# A minibinder against a Barstar family protein

The binder covers a largely helical surface of a Barstar family protein from Gammaproteobacteria, where a strip of aromatic side chains is bordered by charged residues. All structures and binding effects described here are computed, and none has been measured.

Target sequence: MNIKTTVELDFSTIKEVDELYQTLAEKFGFPTGYGKNVDAIIDCLFGLRYPEEGMTKLSIDTNEKIIIQTKNISGAQQNLRDTLIFIVEFVNYKCAFKETPASILLLLGR

Starting binder, 64 residues: SHLTRAEKPFKFFEEQVDEVSDEKLDAAVEQLEALVRKAAGGNQKLVDSIFKRIEEVVEKRRAQ

Predicted structure:
Amino acid sequence: MNIKTTVELDFSTIKEVDELYQTLAEKFGFPTGYGKNVDAIIDCLFGLRYPEEGMTKLSIDTNEKIIIQTKNISGAQQNLRDTLIFIVEFVNYKCAFKETPASILLLLGR
Amino acid sequence: SHLTRAEKPFKFFEEQVDEVSDEKLDAAVEQLEALVRKAAGGNQKLVDSIFKRIEEVVEKRRAQ
């Protein structure tokens, strides 16, 4: 298992769902004009393994993974925590249909 | 999308189940069920409804 990089999300500065989407867009390099909704975020992150689709500047090979590591998530609103978890789990769920390993490991920090 | 968060992974499963190998089908269903439970937020009626639909899709797929 090869970890390409770790992307940190600090929930002391992410207070609303739109801020979560914006932070993901900046750290992964989503295209300008990406849709600010959960479906679009999932599609962009699923594109980590398909750089030819131009959904992210960050990319991984089939045998690589990205860690998303959180800080201060225990104090975040439930909707924020549930949204991040749903995004990651759905991306990894889609990977299974392509018979590829999970792309993202979610490390929940305090 | 007009779908609830719990319905989204089911609709994806329904559209893609024929592309899943027989060897991977059980694991895909297990992941789907876990995701549906979390996304339903304690709505047991929604969970039960989606699980029944999952069973129907799997039965149809295996009868092919």

The target's strip consists of F86, F90, Y93 and F97, and binder helices 1 and 2 lie against it. Binder K8 and K38 form salt bridges with target D39 and E89, respectively. Each variant is made from, and compared with, the best design so far, called the baseline. Substitutions are always in the binder and carry forward only when their variant becomes the baseline.

## The helices facing target F86 and Y93

L32->H is predicted to weaken binding greatly. Binder L32, in helix 2, rests against target Y93, whereas the histidine variant cannot be placed reliably on the target. A polar ring is probably a poor replacement for leucine at this nonpolar contact.

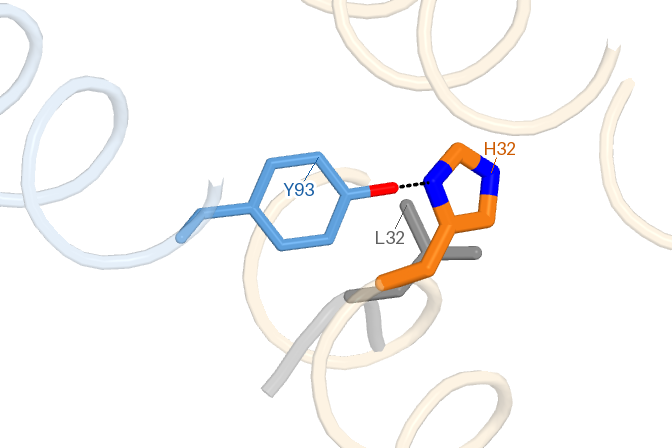
L32->H beside target Y93, with the old side chain in gray, the new one in orange and the target in blue. Here and below, any dashes link polar atoms that lie close in one sampled model; a bond that most other predictions lack is treated as absent in the text.

R5->S, in helix 1, is predicted to be harmful. The arginine hydrogen-bonds to target T83 and lies against both T83 and F86, while serine makes no lasting contact, probably because it is too short. Binder K8 also loses touch with target F90, and binder A39 with target F86.

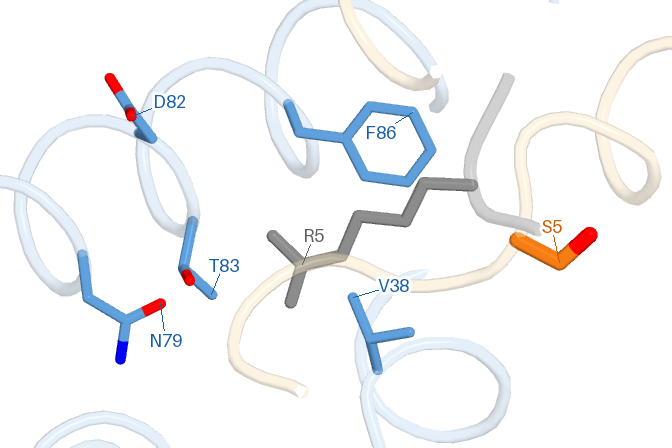
R5->S with target V38, N79, D82, T83 and F86.

Q31->V, in helix 2, is predicted to weaken binding. Both side chains touch target Y93, so the contacts do not explain the loss. Valine's low preference for helices may contribute.

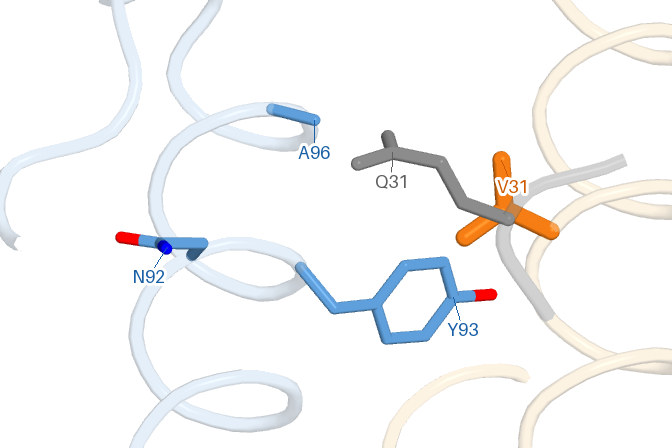
Q31->V with target N92, Y93 and A96.

For E19->S/L32->F, the prediction is much weaker binding. Binder E19, in helix 1, has no stable target contact, while binder L32 meets target Y93, and the variant has no dependable bound arrangement. Crowding by phenylalanine is plausible, but the effects of the two substitutions cannot be separated.

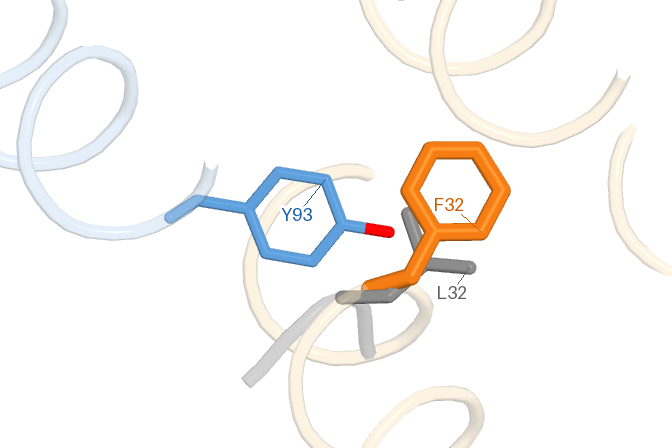
L32->F next to target Y93.

## Helix 3 and the surface around target F97

I50->L is predicted to be harmless, with no gain either. Neither residue at this helix 3 position keeps contact with the target, which fits a neutral exchange of similar side chains. The baseline retains I50.

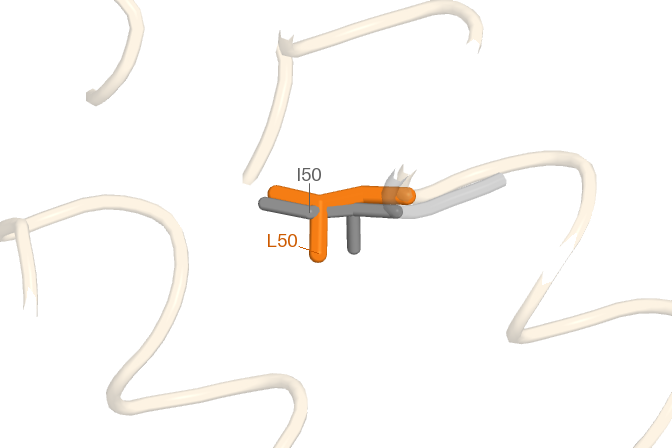
I50->L, with no target residue near enough to be drawn.

F12->Y/Q31->I leaves predicted binding about the same. In helix 1, tyrosine keeps the phenylalanine's contacts with target F90, Y93, K94 and F97. Isoleucine still meets target Y93, though binder L35 loses target F90. Isoleucine is branched near the backbone like valine, so branching alone is a doubtful explanation for the Q31->V result.

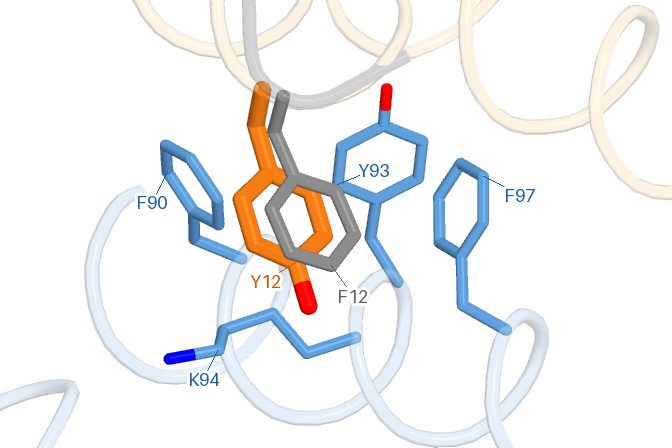
F12->Y among target F90, Y93, K94 and F97.

F12->E/K24->Y is predicted to be harmful. Glutamate keeps target F90 and forms a salt bridge with target K94, but gives up the packing against Y93 and F97. In helix 2, where lysine only grazes target E99, tyrosine lies against it and hydrogen-bonds to its backbone. Binder S21 also gains a backbone hydrogen bond to E99. The new polar contacts may fail to repay the lost aromatic packing, although neither substitution is tested alone.

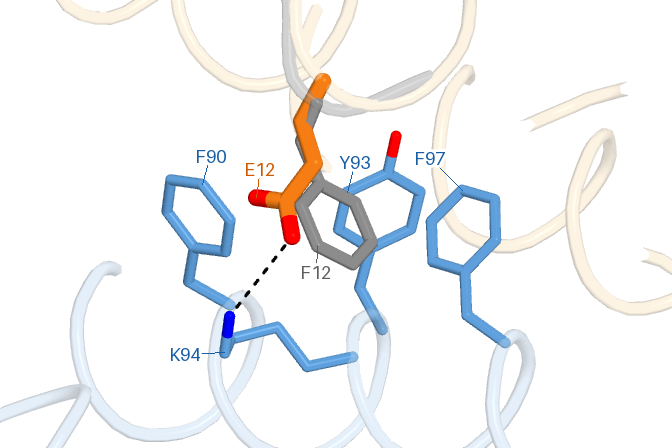
F12->E among target F90, Y93, K94 and F97.

F13->D is predicted to weaken binding severely. Binder F13, in helix 1, sits against target F97, and with aspartate the binder's position becomes uncertain. The likely cost is a charge in nonpolar surroundings, which could also disturb the binder's own fold.

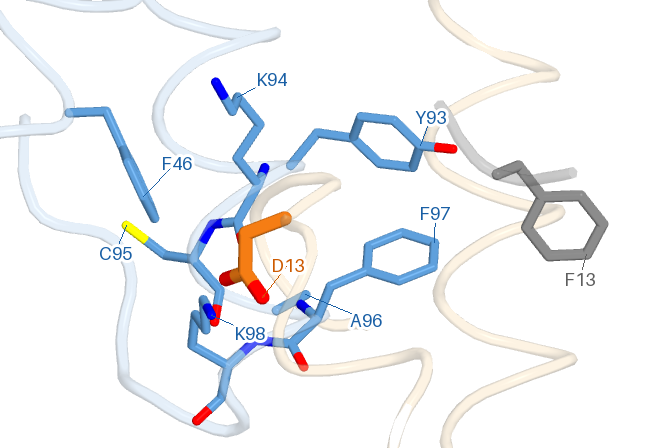
F13->D laid onto the earlier design's pose, with target residues including Y93, K94 and F97.

## The loop and the ends of the aromatic strip

S21->E makes little difference to predicted binding. This serine, in the loop between helices 1 and 2, only brushes target E99. Glutamate puts a like charge near E99, but may be exposed enough for water to soften the repulsion.

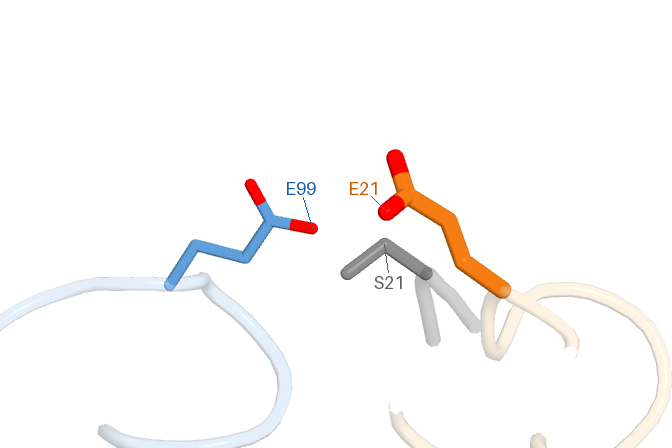
S21->E near target E99.

R5->N/S21->K is predicted to strengthen binding greatly and becomes the baseline. Lysine turns the marginal loop contact into a salt bridge with target E99. Asparagine gives up target T83 but, unlike serine, stays against F86. Binder A28 gains a backbone hydrogen bond to target Y93, while binder K8 loses target F90. The charge pair is an appealing explanation, but this variant does not isolate it.

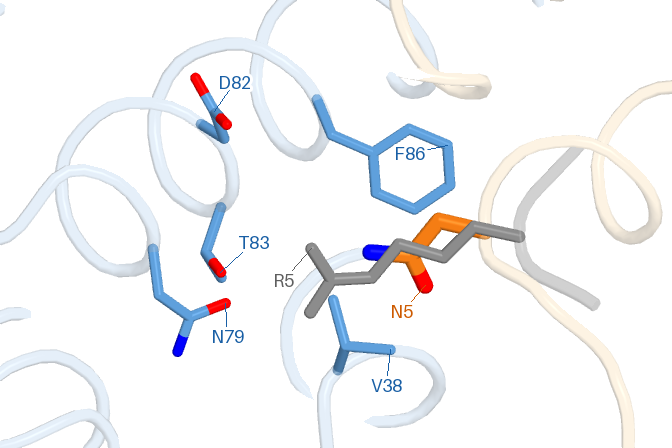
R5->N with target V38, N79, D82, T83 and F86.

V20->L is predicted to be helpful and is carried into the baseline. Both loop residues rest on target F97, and binder L35 now reaches target F86 as well. The longer leucine may fit the F97 ring more closely.

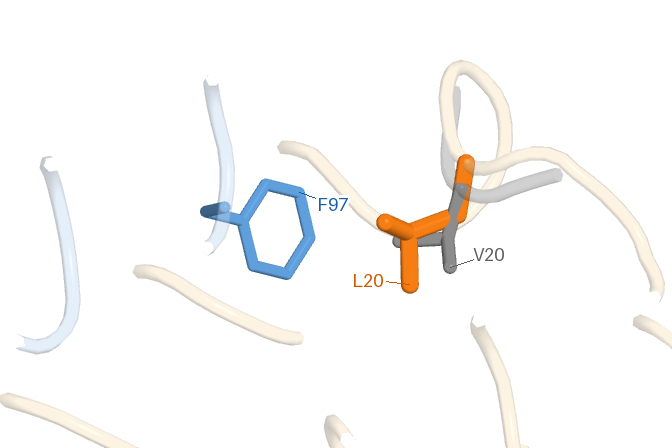
V20->L against target F97.

## Along the aromatic strip

L32->R is predicted to be very harmful. Leucine's contact with target Y93 gives way to a complex that cannot be modelled with confidence. A long, charged side chain presumably suits this nonpolar site poorly.

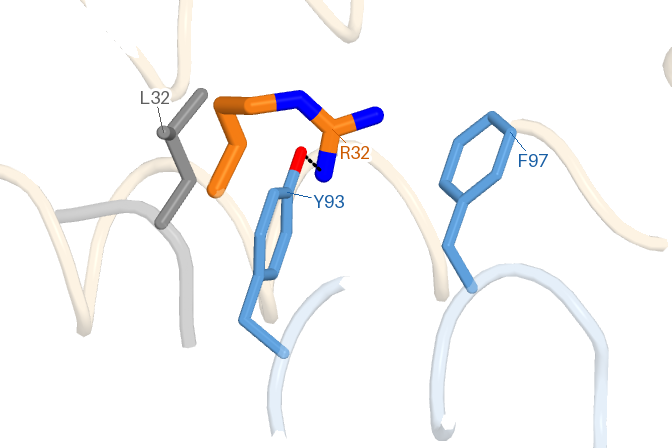
L32->R with target Y93 and F97.

With P9->T, predicted binding weakens sharply. In the current baseline, this helix 1 proline lies against target F86 and F90, which threonine scarcely reaches. Its hydroxyl and short branches probably offer the rings a poorer surface.

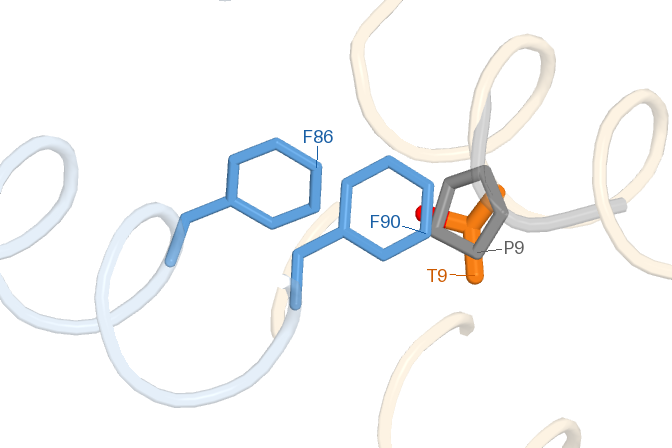
P9->T beside target F86 and F90.

P9->L is predicted to strengthen binding, giving a new baseline. Leucine keeps the contacts with target F86 and F90, while binder F13 loses its packing on target F97 and binder L35 loses F86 and F90. The contacts alone do not account for the gain. Leucine may fill the space better, and it generally suits a helix better than proline does.

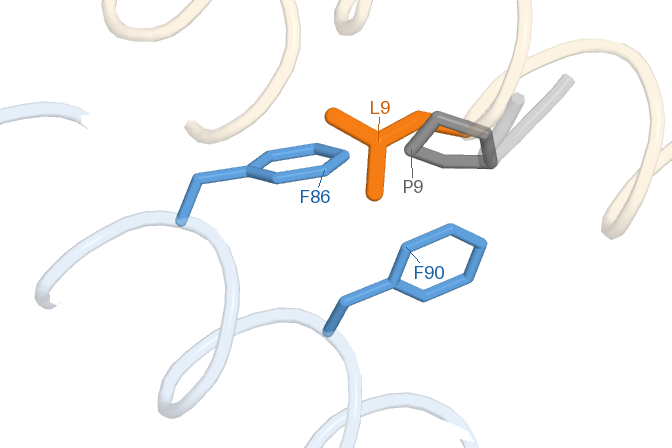
P9->L beside target F86 and F90.

L32->V is predicted to weaken binding greatly. Valine still touches target Y93, and binder L9 now does too, but the backbone hydrogen bond from binder A28 to Y93 disappears. The shorter side chain may change how the tyrosine is seated, suggesting that shape matters here as well as nonpolar character.

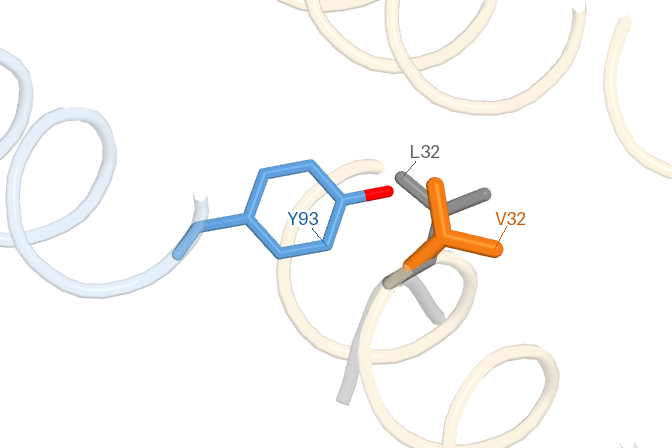
L32->V next to target Y93.

F13->Y/A28->M is predicted to be harmless but no better, so it is not kept. Tyrosine settles against target F97, where phenylalanine now only skims Y93 and F97. Methionine, in helix 2, preserves the backbone hydrogen bond and adds packing on target Y93, A96 and F97. Added contact does not always improve the prediction.

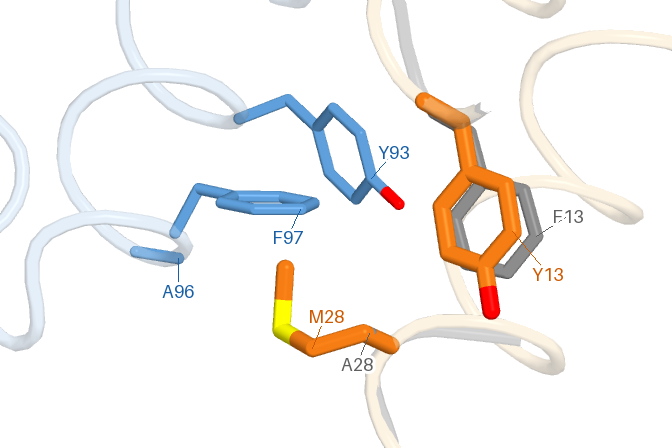
F13->Y/A28->M with target Y93, A96 and F97.

N5->R/Q31->A leaves predicted binding essentially unchanged, and the baseline stands. Arginine keeps target F86 and recovers its hydrogen bond and packing with T83, while alanine, like glutamine, touches target Y93. Unless these substitutions offset each other, this suggests that the earlier gain from R5->N/S21->K owes more to the lysine.

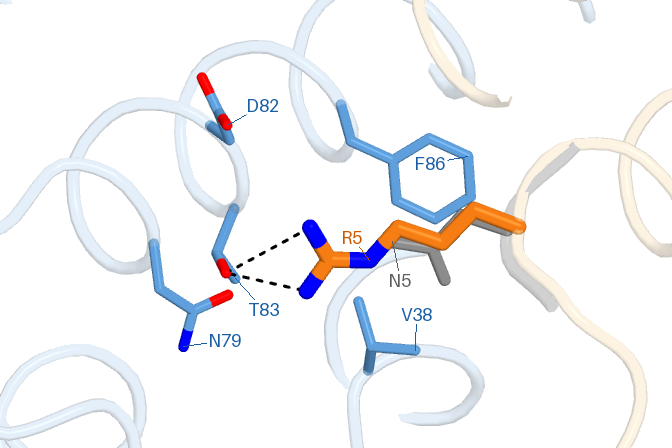
N5->R with target V38, N79, D82, T83 and F86.

## The whole interface

The best design carries R5->N/P9->L/V20->L/S21->K and is predicted to bind far more strongly than the starting binder, with a confidently modelled interface.

Final sequence: SHLTNAEKLFKFFEEQVDELKDEKLDAAVEQLEALVRKAAGGNQKLVDSIFKRIEEVVEKRRAQ

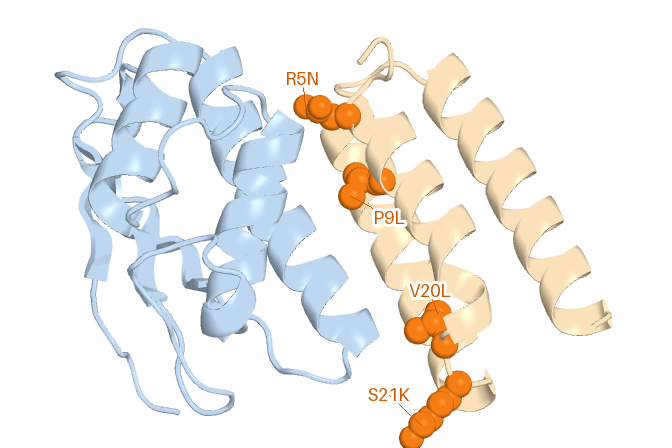
The final complex, with the target in pale blue, the binder in pale orange and the side chains that differ from the start as orange spheres.

The predictions favor well-fitted nonpolar side chains along the target's aromatic strip: binder L9 against F86 and F90, binder L32 against Y93, and binder L20 against F97. An aromatic residue at binder position 12 spans target F90, Y93, K94 and F97, and binder A28 adds a backbone hydrogen bond to Y93. Around the strip, the favored design pairs binder K8, K21 and K38 with target D39, E99 and E89, respectively, although K8 and K38 are never varied.

Binder position 5 appears to accept asparagine or arginine, both of which reach target F86, and position 13 appears to accept phenylalanine or tyrosine. The predictions argue against serine at binder position 5, threonine at 9, aspartate at 13, valine at 31 and, less certainly, glutamate at 12. Above all, they favor keeping binder L32, since every variant that replaces it is predicted to bind far more weakly.